# A nanobody against an SCP2 domain-containing protein

The target was an SCP2 domain-containing protein from unclassified Oceanospirillaceae.

Target sequence: MLDLEDLFQQMQQRFNAQAAENIEAVFQYNLSDQQAFSCEIKDASCSFKSGVHAAPDIVLTLSSDLIVEIIAGQADAMPAFMEGSIVAEGDLTLAPALASLFANANE

Starting nanobody, numbered sequentially along the chain: QVQLQESGGGLVQAGGSLRLSCAASGSSVSDYDMTWYRQAPGKQREWVATMKKDGRTYYASSVEGRFTLSRDNAKNTVYLQMNSLKPEDTAVYYCNLYYDDDDYWGQGTQVTVSS

Co-folded model of the target and the binder:
Amino acid sequence: MLDLEDLFQQMQQRFNAQAAENIEAVFQYNLSDQQAFSCEIKDASCSFKSGVHAAPDIVLTLSSDLIVEIIAGQADAMPAFMEGSIVAEGDLTLAPALASLFANANE
Amino acid sequence: QVQLQESGGGLVQAGGSLRLSCAASGSSVSDYDMTWYRQAPGKQREWVATMKKDGRTYYASSVEGRFTLSRDNAKNTVYLQMNSLKPEDTAVYYCNLYYDDDDYWGQGTQVTVSS
């Protein structure tokens, strides 16, 4: 079982505020094997909450193992999108921003 | 202060249609992003569709092409038109209004699609 508070801390540490300067959006992460969480980007900051957000702009569905691997730099998001391991719905113009918002170790 | 009431749910056969309503009081629906979620027994709440304050709409892949959002500002109501319903659309449907950390949820309306 993934510890969401620990994940939030790891994602917060990787957050790129400069990449977020012109973004105001809610990214919802539906984890296929446990509770969803959301990341709200506003004022060049990110805020994480467990559970679904009231008004997501883009909804991402993936396994908890995959998101941990991506944050650790052990997997790349783009190949995962292309093979269907991450499904994105909603405002898809936001999907490319994820790589710049949460830099991984293997950029 | 803002109150939401969903209505329009019911029992319908597969292939049928329903229109859900989310009527608001206490504030204008046009000042908020509107979202429909649904929750089937034993499952997590699932995002269905969003209408942004500026009128842009987004739909989950599972409903795109079958469900349509609309808004009637004079009645202060948002609608979800659901066509070509399938048994897997069976759920309690919830509407939400959201703006600037204010979020308001309705109590839900049951939709049951029989095969």
């Amino acid at each position: 079982m993934l510890d969401l508070e620990d994940l939030f801390q790891q994602m917060q540490q990787r957050f790129n505020a400069q990449a977020a300067e012109n973004i105001e959006a809610v990214f919802q992460y539906n984890l296929s094997d446990q509770q969803a969480f959301s990341c709200e980007i506003k004022d060049a900051s990110c805020s994480f909450k467990s559970g679904v957000h009231a008004a997501p702009d883009i909804v991402l569905t993936l396994s908890s193992d995959l998101i941990v691997e991506i944050i650790a730099g052990q997997a790349d998001a783009m190949p995962a999108f292309m093979e269907g391991s991450i499904v994105a719905e909603g405002d898809l113009t936001l999907a490319p921003a994820l790589a710049s918002l949460f830099a991984n170790a293997n950029e | 202060q803002v109150q939401l009431q969903e209505s329009g749910g019911g029992l319908v056969q597969a292939g049928g249609s329903l229109r859900l309503s989310c009527a608001a009081s206490g504030s204008s629906v046009s000042d908020y992003d509107m979202t429909w979620y649904r929750q089937a027994p034993g499952k997590q709440r699932e995002w269905v569709a969003t209408m942004k304050k500026d009128g842009r709409t987004y739909y989950a892949s599972s409903v795109e092409g079958r469900f349509t959002l609309s808004r009637d500002n004079a009645k202060n109501t948002v609608y979800l038109q659901m066509n070509s319903l399938k048994p897997e659309d069976t759920a309690v449907y919830y509407c939400n209004l959201y703006y600037d950390d204010d979020d308001y949820w309705g109590q839900g309306t049951q939709v049951t699609v029989s095969s």

None of these binders was made or assayed; all structures and effects on binding are predictions.

## CDR2 and its neighbours

The first trial introduced Y58F and D103E into the starting nanobody, which served as the baseline. Binder Y58 had packed against target G90 and D91 and hydrogen-bonded to D91, while binder D103 lay against target A54. With both replacements in place, predicted binding was weaker, and neither was kept. The packing survived, but phenylalanine lacks the hydroxyl needed for the bond to D91, a plausible cost. Binder Y37 also exchanged its hydrogen bond to target Q28 for one to the backbone of target A54.

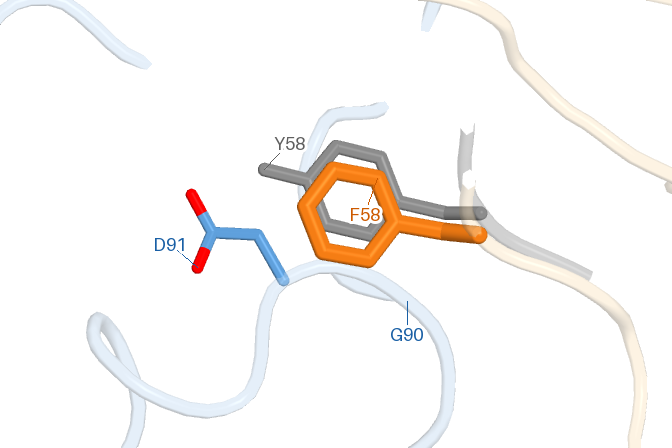
Y58F beside target G90 and D91, with the old side chain in gray, the new one in orange and target residues in blue. Here and below, any dashes link polar atoms that lie close in one sampled model; a bond that most other predictions lack is treated as absent in the text.

The next trial combined K52Y, at a lysine that formed a salt bridge with target D57, and Y58S. Versus the baseline, this variant was predicted to be a much weaker binder. No reliable complex emerged. Losing a charge pair together with an aromatic contact could account for this, although their separate costs were unknown.

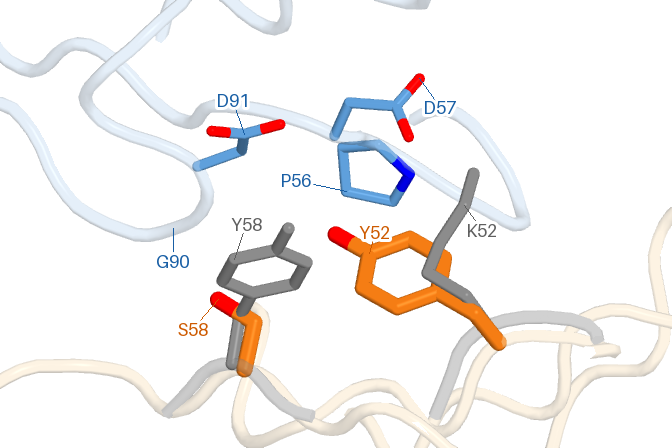
K52Y and Y58S laid onto the baseline pose, with target P56, D57, G90 and D91.

D33F and T50Y altered residues that only grazed target A55 and P56, respectively. The complex was predicted to form far less readily, and its geometry was uncertain. A light contact need not mean spare room, and the rings may have crowded this target loop.

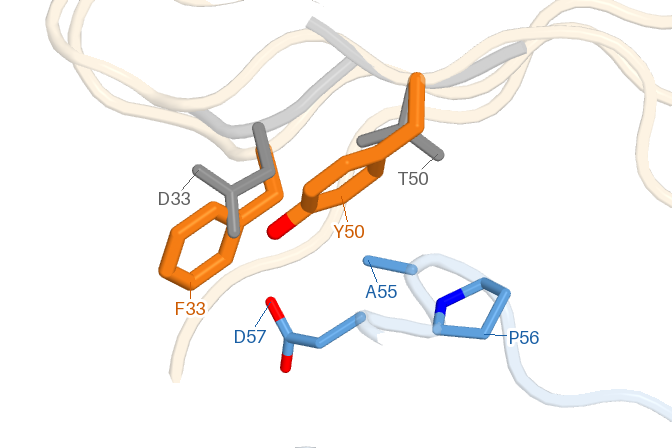
T50Y and D33F superimposed on the baseline pose, near target A55, P56 and D57.

Y58F was then tried alone, removing the hydroxyl that bonded to target D91. Predicted affinity fell sharply. F58 still packed against target G90 and D91, but binder Y37 lost its bond to target Q28 and binder N96 left target A54. The hydroxyl apparently helped to seat this version of the nanobody, so the starting design remained the baseline.

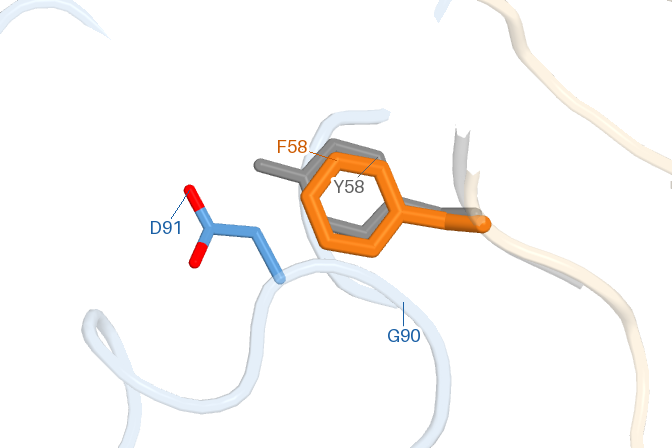
Y58F next to target G90 and D91.

## The surface around target A54

N96M replaced a CDR3 asparagine that rested on target A54. With methionine in place, predicted binding was stronger, and this variant became the baseline. M96 packed on the same alanine, whose methyl group may have suited a flexible, nonpolar partner. The contacts offered no clear explanation, however: binder D100 lost its salt bridge to target K42, and binder W105 lost contact with A54.

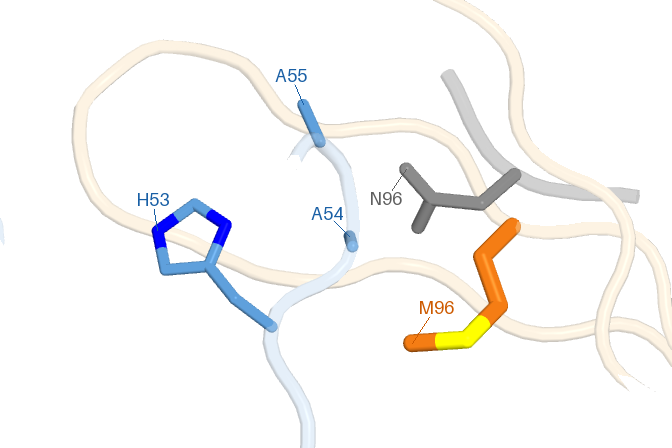
N96M with target H53, A54 and A55.

Y58F and D103E were next applied to the M96 design. Here binder Y58 packed on target G90 and D91 without a hydrogen bond, and binder D103 touched target A54. Versus the baseline, the variant was predicted to be the stronger binder, and both replacements were carried forward.

F58 retained the packing. E103, one methylene longer than aspartate, formed a salt bridge with target K49 and a hydrogen bond to the A54 backbone. Salt bridges also appeared from binder R56 to target D91 and from binder D100 to target K42. The same pair had fared worse in the starting design, so context mattered: perhaps the hydroxyl had become dispensable just as glutamate could reach new partners.

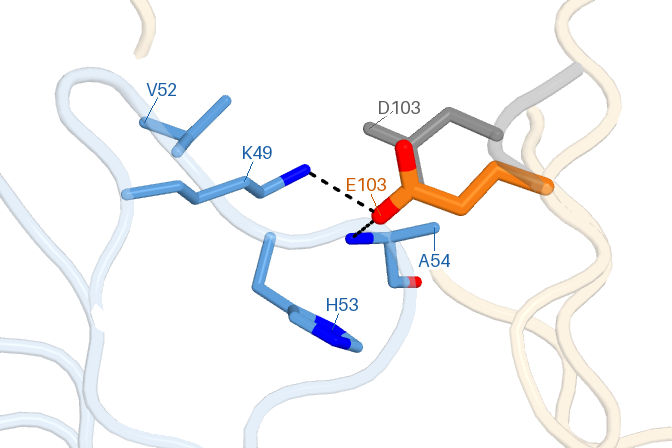
D103E among target K49, V52, H53 and A54.

Y32Q changed a CDR1 residue with no persistent target contact, while M96N restored asparagine against target A54. The complex was predicted to form more readily, giving a new baseline with Q32, F58, N96 and E103. Q32 made no lasting contact either, and N96 stayed on A54. Binder Y37 gained packing on target A54 and P56, although the D100 bridge to target K42 disappeared and binder D33 approached the like-charged target D57. A subtle reseating may have helped, but neither replacement could be credited alone.

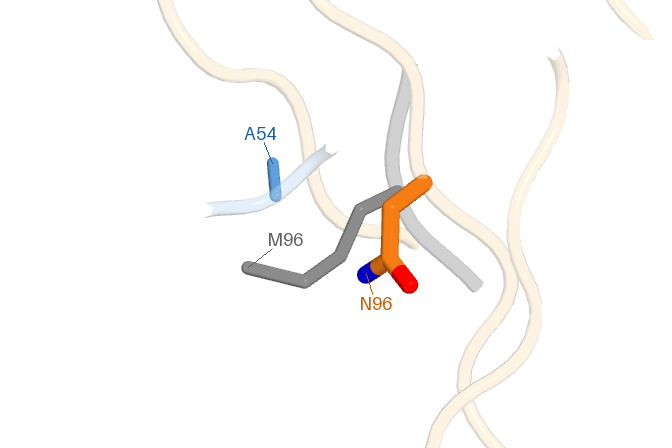
M96N against target A54.

T35W enlarged a residue that brushed target A54, A55 and P56. Its companion, E103F, removed the glutamate that paired with target K49, packed on H53 and A54, and bonded to the A54 backbone. Predicted affinity dropped steeply, and no dependable pose was found. The rings may have been too bulky for this stretch, and phenylalanine could not supply the polar contacts.

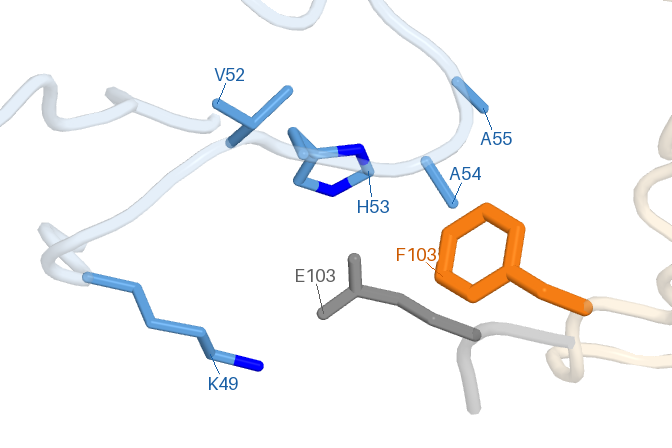
E103F with target K49, V52, H53, A54 and A55.

## Across the binding loops

K52D reversed the charge facing target D57, and L97Q changed a leucine in marginal contact with target A54. With these in place, modelled binding was far weaker than for the baseline, and the nanobody had no well-defined position. Repulsion between the aspartates was a likely contributor, though glutamine might also have unsettled CDR3.

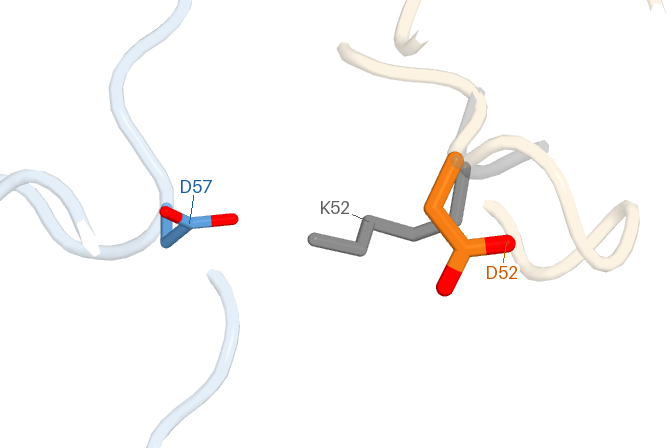
K52D laid onto the baseline pose, opposite target D57.

S28T and Y99E changed binder positions that had no regular contact with the target. The variant was predicted to bind about as well as the baseline, which was retained. Neither new residue engaged the target, which probably explained why even an added charge mattered little.

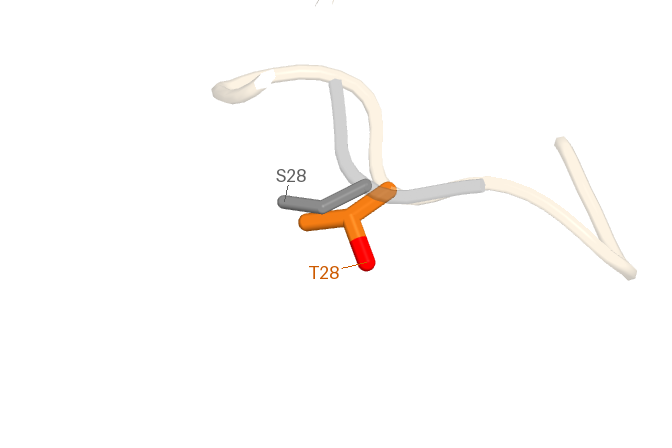
S28T, with no target residue near enough to be drawn.

N96D placed an acid where asparagine met target A54, while E103P removed the side chain reaching target K49 and H53. The complex was expected to form about as readily as before, and the baseline stood. D96, similar in shape to asparagine, still packed on A54, whereas P103 only skimmed it. The glutamate's contacts therefore seemed dispensable, at least alongside D96.

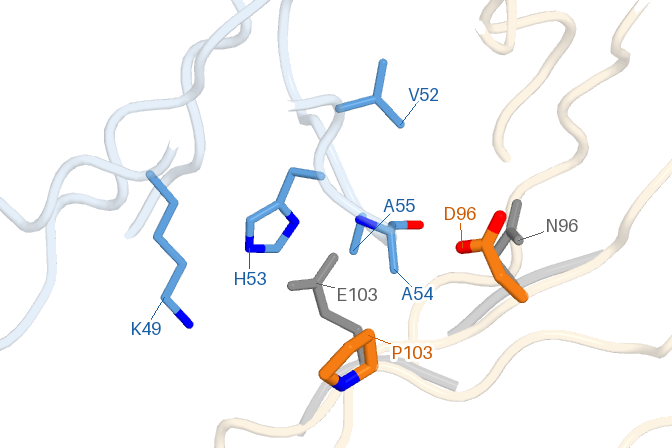
E103P and N96D with target K49, V52, H53, A54 and A55.

N96L and L97I altered adjacent residues, the first packed on target A54 and the second only just reaching it. Predicted affinity decreased. Both new side chains kept those relationships, but binder Y37 lost its packing on target H53 and A54, and binder W105 also left A54. Since methionine had been accepted at position 96 in an earlier background, branching seemed a likelier problem than nonpolar character.

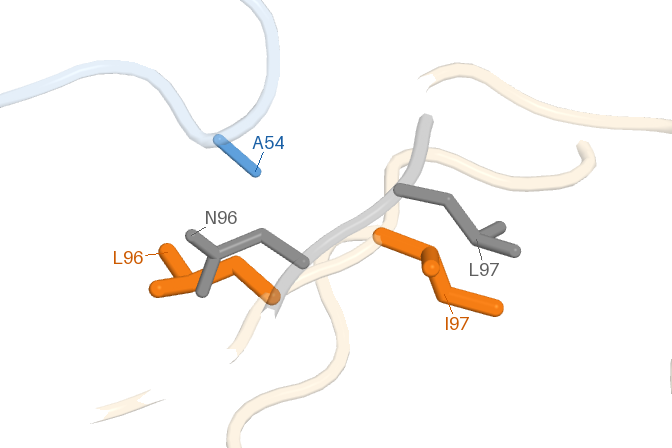
N96L and L97I near target A54.

N96L was then paired with Y98F, at a tyrosine that hydrogen-bonded to target E40 and packed on E40 and H53. With this pair in place, predicted binding was weaker. L96 remained on target A54, but F98 kept only the H53 contact, and binder Y37 lost packing on target H53, A54 and P56. The missing hydroxyl may have contributed, while the disturbance of Y37 in both L96 variants pointed to the leucine.

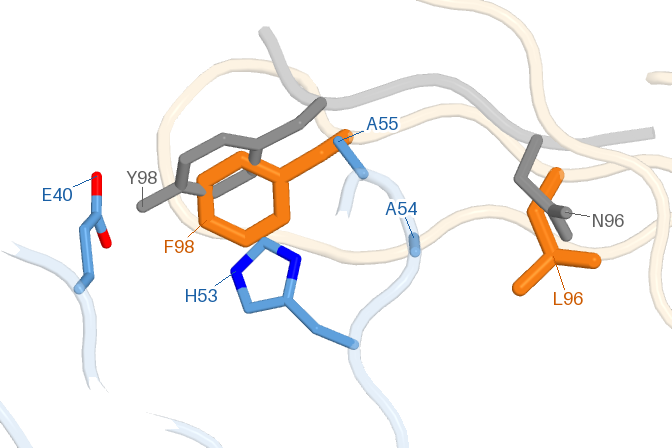
Y98F and N96L with target E40, H53, A54 and A55.

F58Y returned a hydroxyl to the ring on target G90 and D91, and N96R put arginine against target A54. Versus the baseline, this was predicted to be a much poorer binder, with no trustworthy pose. Tyrosine had been accommodated earlier, so the long, charged arginine was the more likely cause.

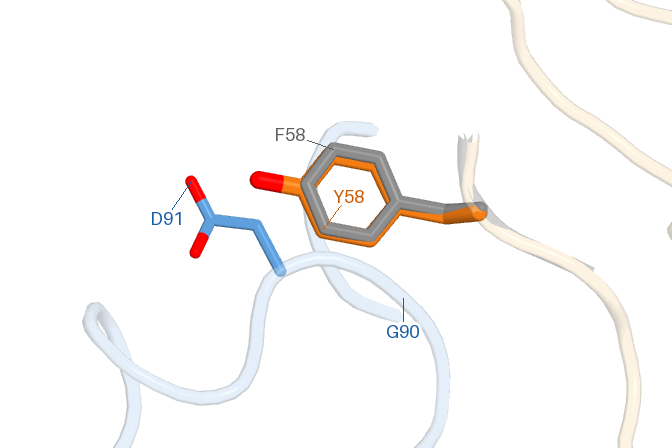
F58Y superimposed on the baseline pose, beside target G90 and D91.

Y104F removed the hydroxyl from a residue at the fringe of target A54. The complex was predicted to form about as readily, and the baseline was unchanged. F104 made no sustained contact, suggesting that the original one had contributed little.

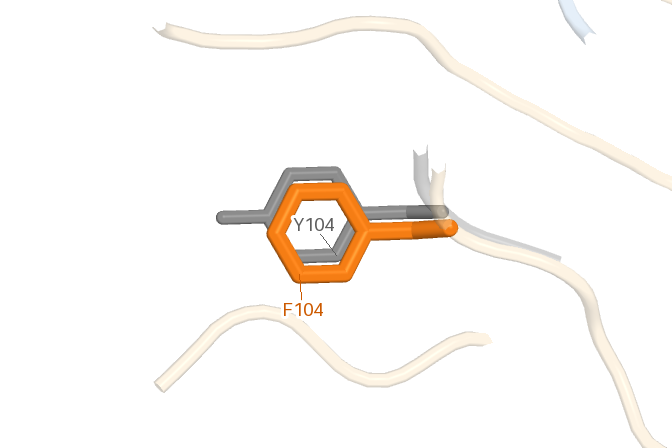
Y104F, with no target residue close enough to be shown.

## CDR3 beside target E40 and H53

E103Y alone replaced the glutamate contacting target K49, H53 and A54. Predicted affinity fell greatly, and the complex could not be placed with confidence. Because proline had been tolerated alongside D96, aromatic bulk was a better explanation than the lost salt bridge. This also fitted the earlier variant containing F103.

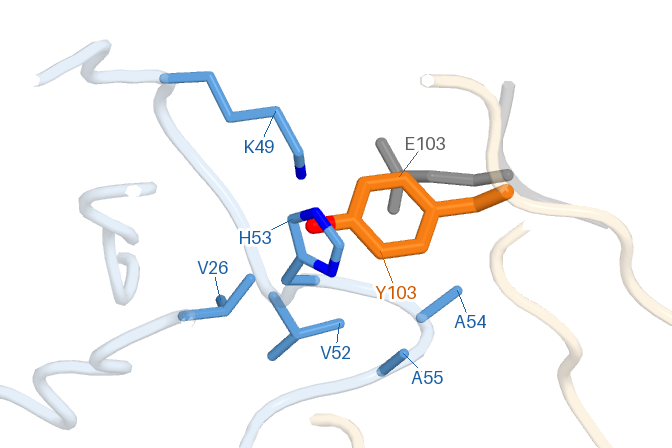
E103Y laid onto the baseline pose, with target V26, K49, V52, H53, A54 and A55.

T35R lengthened the residue skirting target A54 to P56, and Y98W replaced the tyrosine on target E40 and H53. With both in place, modelled binding was much weaker and no convincing pose remained. Either larger side chain might have crowded the interface.

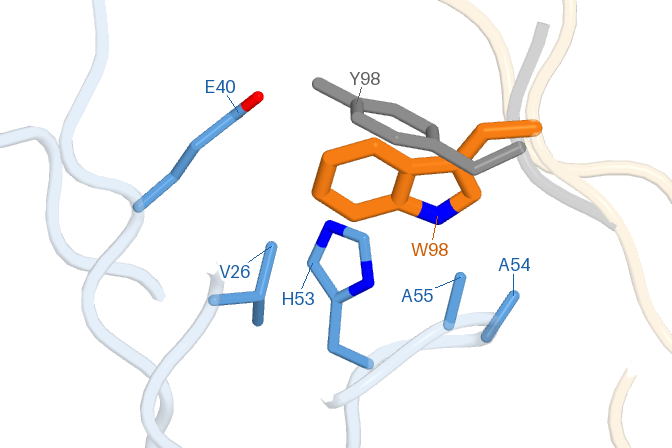
Y98W superimposed on the baseline pose, with target V26, E40, H53, A54 and A55.

N96D, against target A54, was combined with Y98G, which removed the whole side chain facing target E40 and H53. The variant was predicted to be a far weaker binder, and its placement was unresolved. D96 had been tolerated alongside P103, so suspicion fell on the lost ring and the added flexibility of glycine.

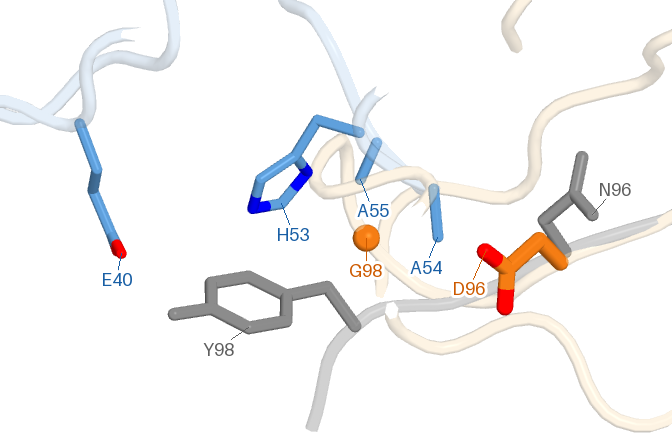
Y98G and N96D laid onto the baseline pose, near target E40, H53, A54 and A55.

R56L removed the arginine that paired with target D91, and Y98F removed the hydroxyl bonded to target E40. The complex was predicted to form much less readily, with no settled geometry. F98 had cost less when paired with L96, hinting that the R56 salt bridge mattered, although it was never removed alone.

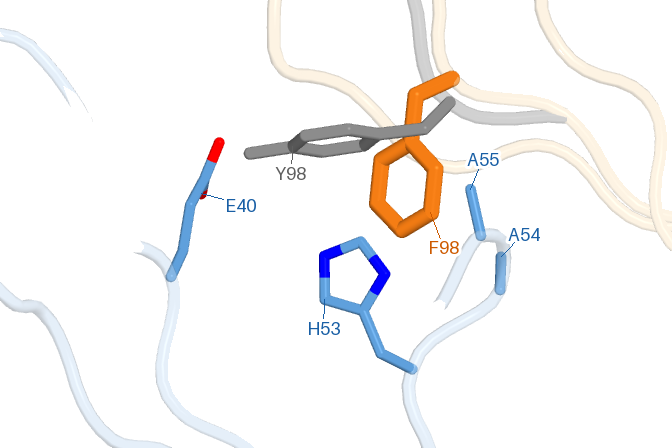
Y98F superimposed on the baseline pose, with target E40, H53, A54 and A55.

## What the target asks of a binder

The best design carried Y32Q, Y58F and D103E, with position 96 back to asparagine. Its modelled interface was well defined, and its predicted binding was far stronger than at the start.

Final sequence: QVQLQESGGGLVQAGGSLRLSCAASGSSVSDQDMTWYRQAPGKQREWVATMKKDGRTFYASSVEGRFTLSRDNAKNTVYLQMNSLKPEDTAVYYCNLYYDDDEYWGQGTQVTVSS

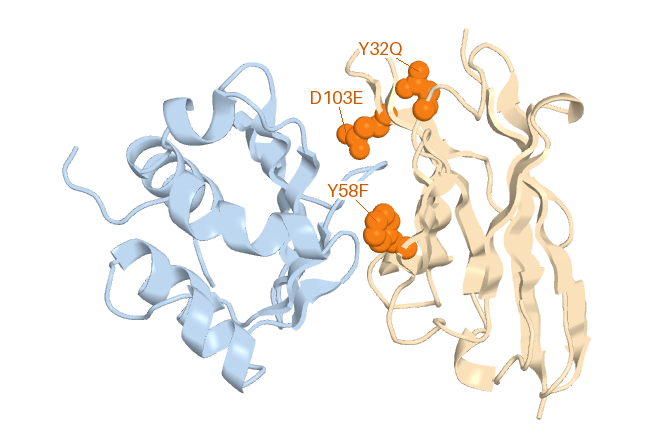
The final complex, with the target in pale blue, the binder in pale orange and side chains differing from the start as orange spheres.

The predictions favored a binder that covered target V52 to P56 with framework aromatics. Binder Y37 packed along this stretch and bonded to target Q28, W105 met target V52 and A54, and W47 spanned target P56, V59, E89 and G90. Binder Q44 bonded to the backbone of target Q34 and A36, and binder S61 to target E89. These positions were never varied, so their importance was inferred from contacts.

In the loops, the predictions favored positive side chains at 52 and 56, opposite target D57 and D91, and a ring at 58, with phenylalanine or tyrosine depending on context. Tyrosine at 98 suited target E40 and H53. Glutamate at 103 reached target K49, though it appeared replaceable, and asparagine at 96 fitted against target A54.

The clearest thing to avoid was an aromatic ring at 103. Evidence from paired replacements also argued against bulk at 33, 35 and 50, leucine or arginine at 96, and loss of K52, R56 or Y98.